# Designing a minibinder for a halobacterial output domain

The target is a halobacterial output domain-containing protein from Natronosalvus.

Target sequence: MSHRSPTDRLVRAGGTADRPIYYDDRRGTYHTWYDGGTYEPVTTAVLMGVSTALEADLETLEPLATAIDPEALDDLFTRSVRSRSRARARTNALVVSFEYAECGIRIHESGEIVIDPR

Starting binder: PPSLSEEALAELRERAEFLFEIFKRLRIGPVTVEFIFRDPEAVRFLADFLRRRFRDDDDGNYAVENDPRRPDRLRIYSLPRRR

In silico complex, binder last:
């Protein structure tokens, strides 16, 4: 049971073909991914994921800036900022966690975004 | 014998300053940044450096955690800024 692949339990919950949003019914969490340097910044992915998790229109959500600086978040997860970091081979993973719209948000350097509405 | 070369220490200081600056920019509400390192000595150095750096900055409520049970992890977390 504990060794099952994470994708084994994921069910499509929303998003687009290019950016699907999945639900993990074991954890009660929503999952989506960002590209970190394309046309869709990490903050857009967070907003879309929370919109899906709460079944709420984007315009009804509180501004992301009430919880975390959106420009700093996008800067942290762009490829150019990560490549400017001098931490060669000594850093293996980065995770940023915060609360937004009563959801727990975790953003992994791998590209995964986890949205926990509870 | 020294566990870290002068070059390695310079790289860690540069990394620590980057982490300090980006963390301060992120901070509006409560936020946690966690890093996994391969070298526990680097974790201890970064934790000590960041504690001093944040202490010298009057700006906010924050903590640096390097749990000995997870010696490869460094966590930086904040409380809401005071008004």
């Amino acid at each position: 049971m504990s060794h099952r692949s994470p994708t084994d339990r994921l069910v499509r919950a929303g998003g687009t073909a290019d950016r699907p949003i999945y639900y993990d019914d074991r954890r009660g969490t929503y999952h989506t991914w960002y590209d970190g340097g394309t046309y869709e910044p990490v903050t857009t992915a967070v907003l879309m994921g929370v919109s899906t998790a709460l079944e709420a229109d984007l315009e009804t959500l509180e501004p992301l800036a009430t919880a975390i600086d959106p420009e700093a978040l996008d800067d942290l997860f762009t490829r150019s900022v990560r490549s400017r970091s001098r931490a060669r081979a000594r850093t293996n993973a980065l995770v940023v966690s915060f609360e937004y719209a009563e959801c727990g948000i975790r953003i992994h350097e791998s590209g995964e975004i986890v949205i926990d509405p509870r | 014998p020294p566990s870290l070369s002068e070059e390695a220490l310079a790289e860690l200081r540069e990394r620590a300053e980057f982490l300090f600056e980006i963390f301060k920019r992120l901070r509006i509400g409560p936020v946690t940044v966690e890093f996994i390192f391969r070298d526990p000595e680097a974790v201890r150095f970064l934790a000590d450096f960041l504690r001093r750096r944040f202490r010298d900055d009057d700006d906010g409520n924050y903590a640096v955690e390097n749990d000995p049970r997870r010696p490869d992890r460094l966590r930086i977390y904040s409380l809401p800024r005071r008004r």

All structures here are computed, and every gain, loss or tie in binding is a prediction rather than a measurement.

## Ala8Gln, Thr32Tyr, Ala42Trp

Q: Which is predicted to bind more tightly, this variant or the starting binder?

A: The starting binder, which remains the working design. On the binder's strand, Tyr32 keeps the backbone hydrogen bond to target Ser97 and adds packing there. Trp42 reaches target Arg90, which Gln8 no longer grazes. These contacts do not explain the decline.

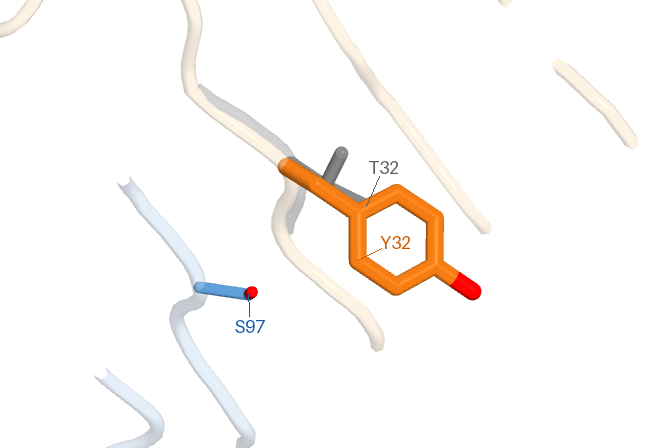
Thr32Tyr beside target Ser97, with the old side chain gray, the new one orange and the target blue. Only one of the repeated predictions is pictured each time, with dashes for its possible hydrogen bonds; the text goes by what most predictions agree on, which may be fewer bonds.

## Arg15Gln, Ile28Tyr, Val31Asp

Q: Is predicted binding worse or better with these changes?

A: Much worse. Binder Ile28 rests against the target's 66–69 stretch, whereas Tyr28 only skims it, and backbone bonds to target Ala67 and Asp69 disappear. Asp31 bonds to target Ser97 but sits near the like charge of Glu99, and Gln15 loses a bond to target Ser85. Any of these could contribute.

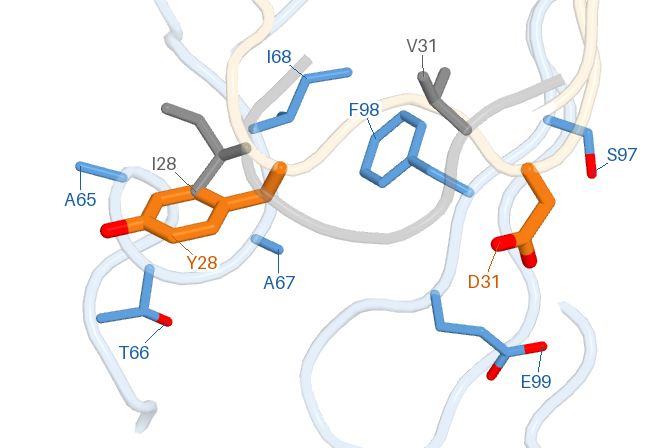
Ile28Tyr and Val31Asp with target residues 65–68 and 97–99.

## Glu11Arg, Leu26Tyr, Ile36Thr

Q: How would you describe their predicted impact on binding?

A: Strongly negative. The binder's loop residue Leu26 nestles against target Ile68, Ala72 and Leu73. Tyr26 instead hydrogen-bonds to target Asp75, probably a poor trade for hydrophobic packing. The binder shifts, Arg25 loses its salt bridge, and Thr36 loses backbone bonds to the target's strand. Position 11 makes no lasting contact either way.

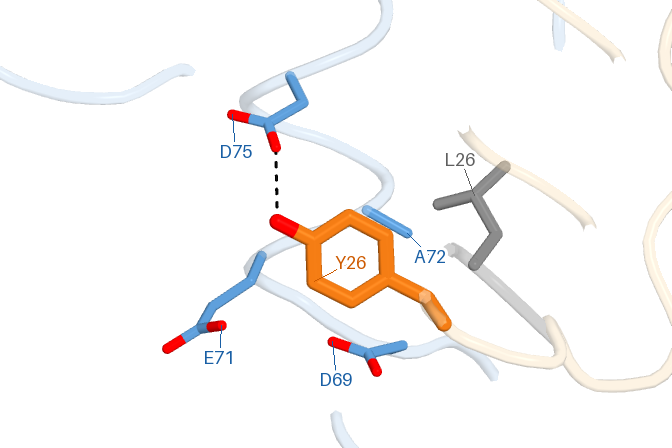
Leu26Tyr with target Asp69, Glu71, Ala72 and Asp75, the old binder overlaid on the new pose.

## Leu4Glu, Leu12Ala, Arg25Met

Q: Does this variant or the working design bind more tightly in the prediction?

A: The working design, by far. In the binder's first helix, Met25 still packs against target Ala72 but cannot replace arginine's salt bridge to target Asp75. That is the likeliest cause, although positions 4 and 12, which lack steady target contacts, could affect the fold.

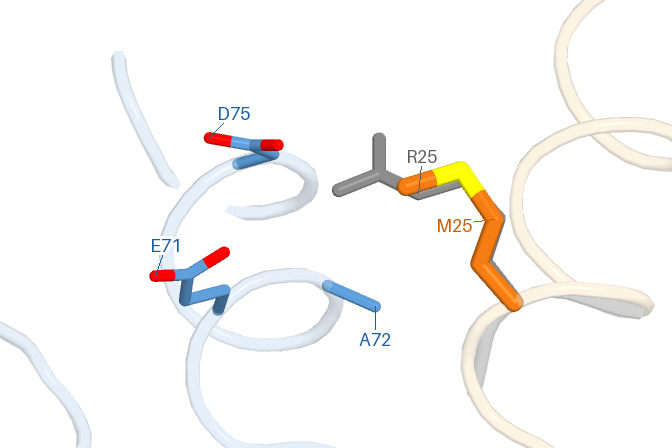
Arg25Met near target Glu71, Ala72 and Asp75.

## Glu14Gln, Arg25Val, Asp39Asn

Q: Should we expect worse or better binding?

A: Much worse. Val25 also keeps target Ala72 while giving up Asp75, and Asn39 loses the salt bridge to target Arg90. Position 14 has no steady partner. Removing two charge pairs plausibly explains the drop.

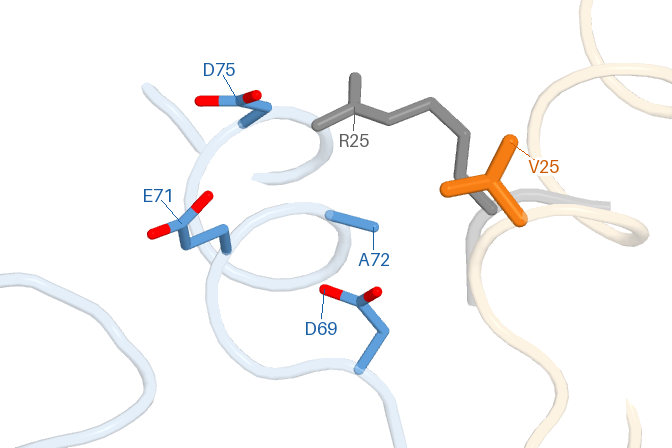
Arg25Val near target Asp69, Glu71, Ala72 and Asp75.

## Leu26Ser, Pro30Ala, Phe35Leu

Q: What is the expected effect on binding?

A: Strongly negative. Small, polar Ser26 seems unable to cover target Ile68 and Leu73, and the loop's backbone bonds to target Ala67 and Asp69 go. Ala30 loses only faint contacts, while Leu35 still packs against target Leu94.

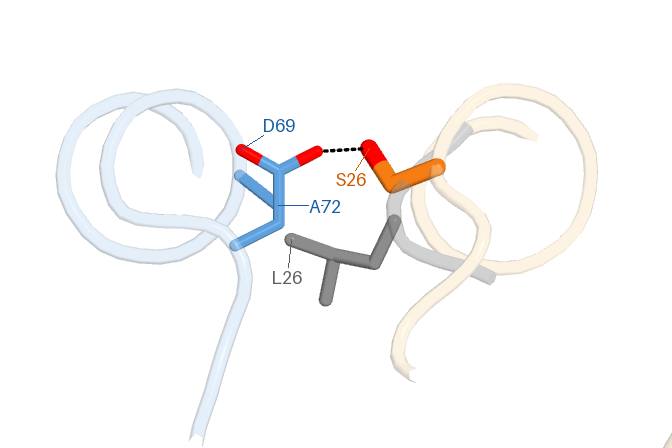
Leu26Ser with target Asp69 and Ala72, the old binder overlaid on the new pose.

## Arg25His, Leu26Tyr, Ala42Phe

Q: Between this variant and the working design, which is the tighter predicted binder?

A: The working design, by a wide margin. His25 loses both of arginine's contacts, and Tyr26 again abandons target Ile68 and Leu73 for Asp75. Phe42 merely brushes target Arg90. Both neighboring changes probably hurt.

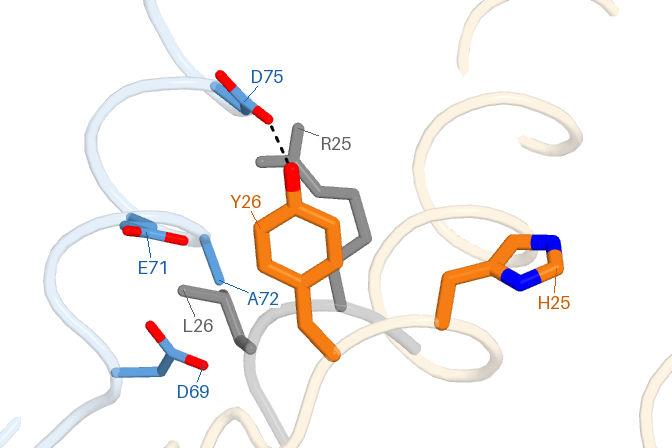
Leu26Tyr and Arg25His with target Asp69, Glu71, Ala72 and Asp75, the old binder overlaid on the new pose.

## Leu12Ala, Leu26Phe, Phe35Leu

Q: Is modelled binding worse or better?

A: Worse. Phe26 keeps leucine's hydrophobic partners and adds target Leu76, but the loop loses its backbone bonds to target Ala67 and Asp69, along with some Ile28 packing. Leu35 retains target Leu94, and Ala12 makes no steady contact. No single change can be blamed.

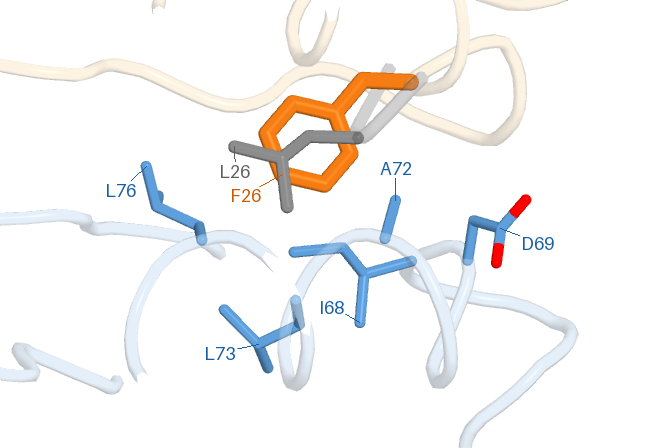
Leu26Phe with target Ile68, Asp69, Ala72, Leu73 and Leu76.

## Leu26His, Pro30Glu, Glu34Arg

Q: How would you rate the predicted impact?

A: Strongly negative. His26 hydrogen-bonds to target Asp69 and Asp75 but leaves Ile68 and Leu73, and the binder shifts. Arg34 keeps its backbone bond to target Val95 but approaches the positive Arg106, while Glu30 only grazes target Phe98. Polar bonds again seem a weak substitute for packing at 26.

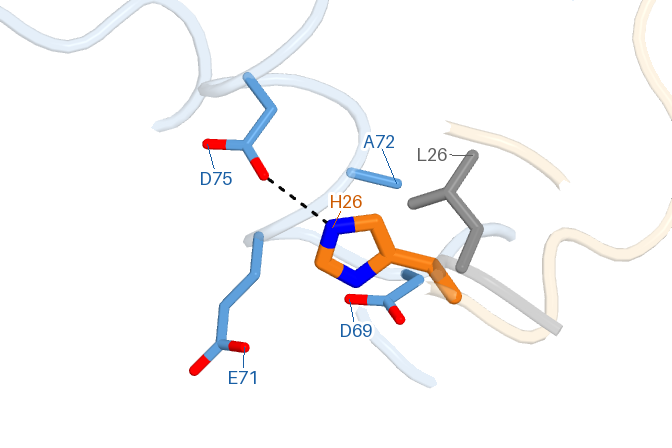
Leu26His with target Asp69, Glu71, Ala72 and Asp75, the old binder overlaid on the new pose.

## Glu11Asn, Glu34Met, Phe37Leu

Q: Which should bind more tightly, this variant or the working design?

A: Neither; they look equivalent in the prediction, so the working design stays. Met34 keeps the bond to target Val95 and adds packing, Leu37 loses target Thr91, and Asn11 brushes target Arg90. Position 34 bonds through its backbone, which may explain its tolerance.

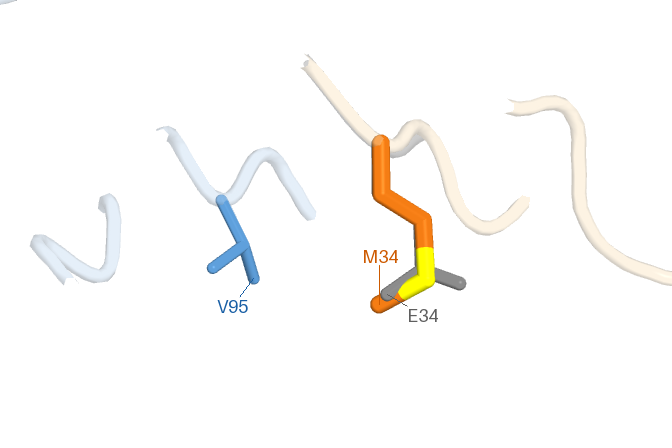
Glu34Met beside target Val95.

## Ile22Tyr, Leu26Trp, Gly29Asp

Q: Does predicted binding get worse or better?

A: Much worse. Tyr22 adds a hydrogen bond to target Asp75 and Trp26 covers the hydrophobic patch, yet the binder shifts and backbone bonds from 26 and 29 to target Asp69 and Ala67 vanish. The rings may be too bulky, or the loop may need glycine's flexibility.

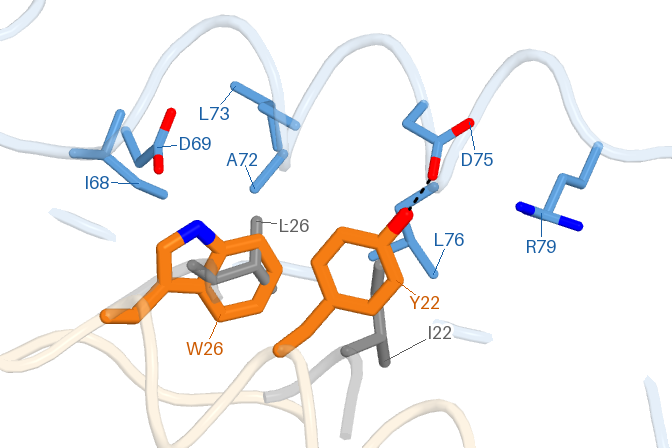
Leu26Trp and Ile22Tyr with target Ile68, Asp69, Ala72, Leu73, Asp75, Leu76 and Arg79.

## Ile28Tyr, Glu34Gln, Phe35Ile

Q: What impact on binding would you expect?

A: A strongly negative one is predicted. Gln34 and Ile35 preserve their contacts with target Val95 and Leu94. Tyr28 loses all steady contact, and both loop backbone bonds break, making it the main suspect.

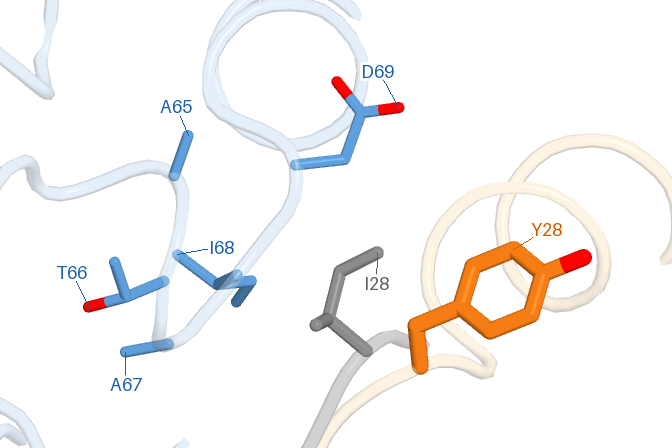
Ile28Tyr near target residues 65–69.

## Leu12Tyr, Ile28Tyr, Asp39Ser

Q: Compared with the working design, which way does predicted binding go?

A: Sharply down. Tyr28 reaches target Ile68 and Asp69, but the same backbone bonds break. Ser39 loses the salt bridge to target Arg90, which Tyr12 only skims. The recurring pattern suggests that tyrosine at 28 unseats the loop.

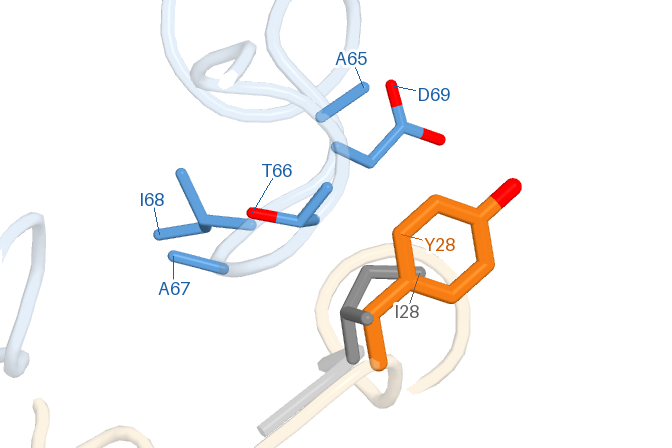
Ile28Tyr alongside target residues 65–69.

## Arg15Asp, Leu26Phe, Phe35Ile

Q: Is binding predicted to be worse or better?

A: Better, and this becomes the working design. Asp15 forms a salt bridge with target Arg86, Phe26 extends to target Leu76, and Ile35 packs against target Thr91 as well as Leu94. Binder Glu11 and Leu12 also engage target Arg90. Since Phe26 and Ile35 each appeared in weaker variants, an acid facing this arginine-rich stretch is an attractive explanation, though it is not tested alone.

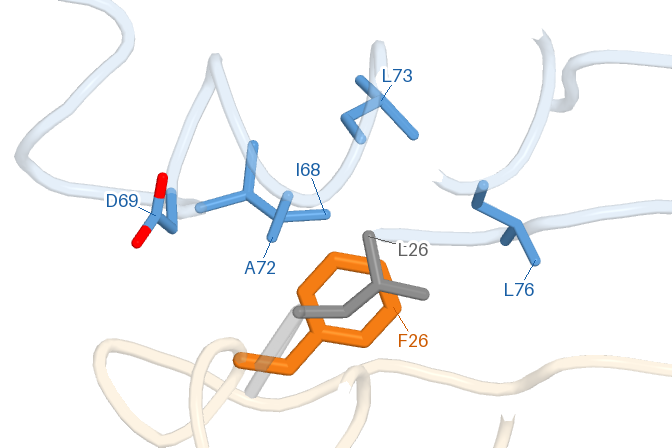
Leu26Phe with target Ile68, Asp69, Ala72, Leu73 and Leu76.

## Glu14Ala, Glu34Asp, Arg38Glu

Q: How would you describe the predicted effect?

A: Negligible, most likely, and the changes are not kept. Ala14 loses a salt bridge to target Arg86. Glu38 still packs against target Arg90 but moves its backbone bond to Arg88 and loses Asn92. Asp34 holds target Val95. New contacts from binder residues 36 and 37 may offset the losses.

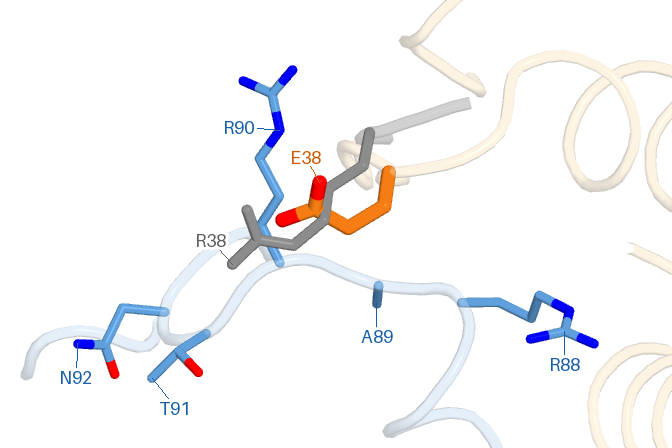
Arg38Glu with target residues 88–92.

## Leu19Tyr, Phe23Ile, Phe37Met

Q: Compare this variant with the working design: which is predicted to bind more tightly?

A: The variant, which becomes the working design. Tyr19 packs against target Leu76, which leucine only grazed. Met37 keeps target Arg90 but loses Thr91, and Ile23 has no steady contact. Binder Glu14 and Asp15 now pair with target Arg88. Better packing and charge pairing may both contribute.

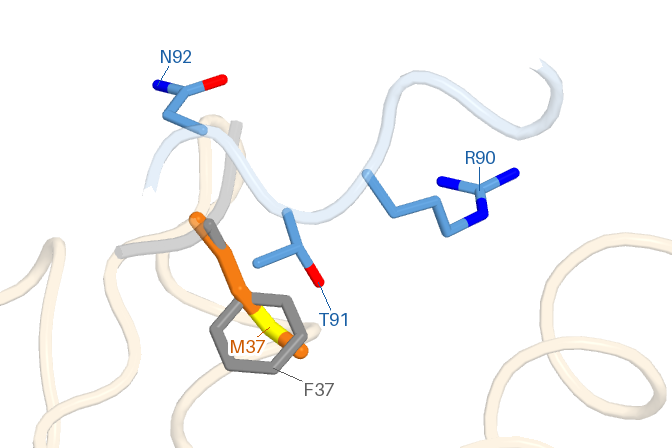
Phe37Met with target Arg90, Thr91 and Asn92.

## Phe26Leu, Glu34Asp, Ile36Thr

Q: Is expected binding worse or better?

A: Neither; it is about the same, and the working design stays. Leu26 gives up target Leu76 but gains Val96 and restores the backbone bond to Asp69. Asp34 and Thr36 retain their strand bonds. Leucine and phenylalanine both appear to suit position 26.

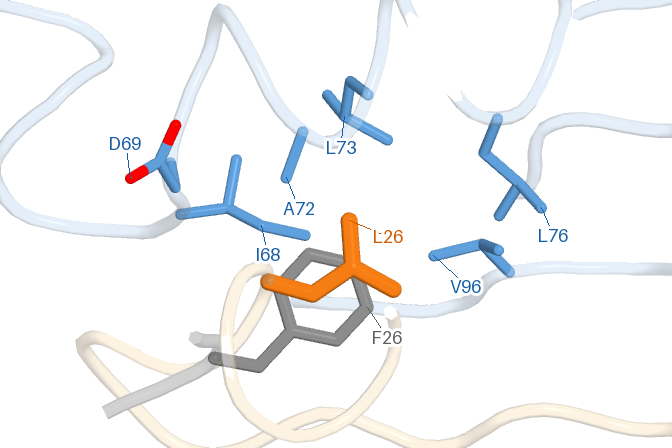
Phe26Leu with target Ile68, Asp69, Ala72, Leu73, Leu76 and Val96.

## Phe18Gln, Val31Ile, Ile36His

Q: What is the modelled impact on binding?

A: Strongly negative. Polar Gln18 loses phenylalanine's packing against target Leu76 and Val81, and binder residues 14 and 15 lose target Arg88. His36 drops the backbone bond to target Asn92, while Ile31 keeps target Ile68. Both the helix and the strand probably suffer.

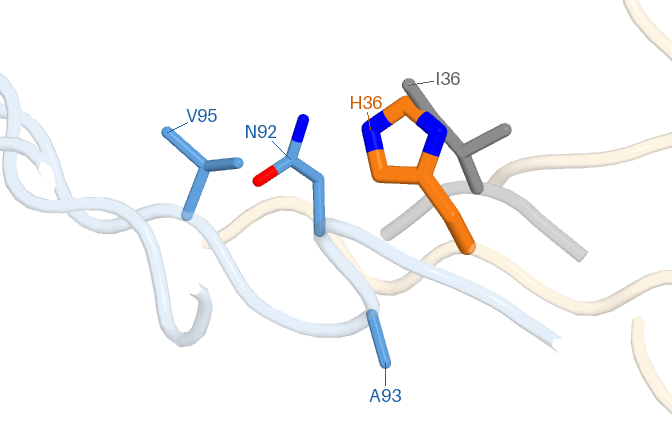
Ile36His with target Asn92, Ala93 and Val95.

## Asp15Glu, Glu34Gln, Ile36Thr

Q: Which binds more tightly in the prediction, this variant or the working design?

A: Neither; they look equivalent, so the changes are dropped. Glu15 trades salt bridges with target Arg84 and Arg88 for hydrogen bonds to Arg90 and Thr91. Binder Glu11 and Glu14 lose their salt bridges, but Asp39 gains one with target Arg90, perhaps compensating. Gln34 and Thr36 preserve the strand pairing.

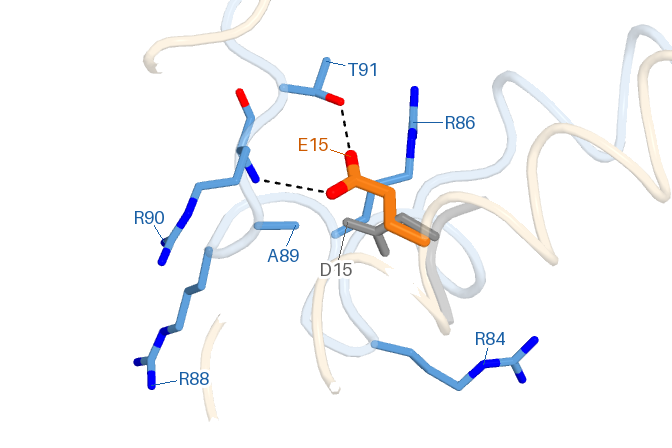
Asp15Glu with target Arg84, Arg86 and residues 88–91.

## What this target wants

The best design carries Arg15Asp, Leu19Tyr, Phe23Ile, Leu26Phe, Phe35Ile and Phe37Met, and is predicted to bind far better than the start.

Final binder: PPSLSEEALAELREDAEFYFEIIKRFRIGPVTVEIIMRDPEAVRFLADFLRRRFRDDDDGNYAVENDPRRPDRLRIYSLPRRR

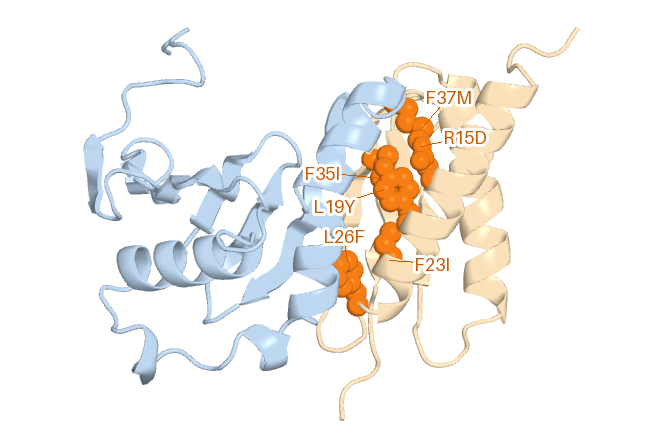
The final complex, with the target pale blue, the binder pale orange and changed side chains as orange spheres.

The predictions favor hydrophobic cover for target Ile68, Ala72, Leu73 and Leu76, supplied by binder Phe18, Tyr19, Ile22 and leucine or phenylalanine at 26. Binder Ile28 and Gly29 hold the adjoining loop in place. Charges should be complementary: arginine at binder position 25 for target Asp75, and acids around 11, 14 and 15 for target Arg84, Arg88 and Arg90.

Binder positions 32, 34 and 36 pair with the target's strand through their backbones. Position 34 accepts several side chains, 36 can take threonine, and 35 offers a hydrophobic group to target Leu94.

The predictions discourage variants with tyrosine at 28, polar or oversized residues at 26, or replacements for Arg25, Phe18 or Gly29. Because changes always come in groups, each of these preferences is an inference.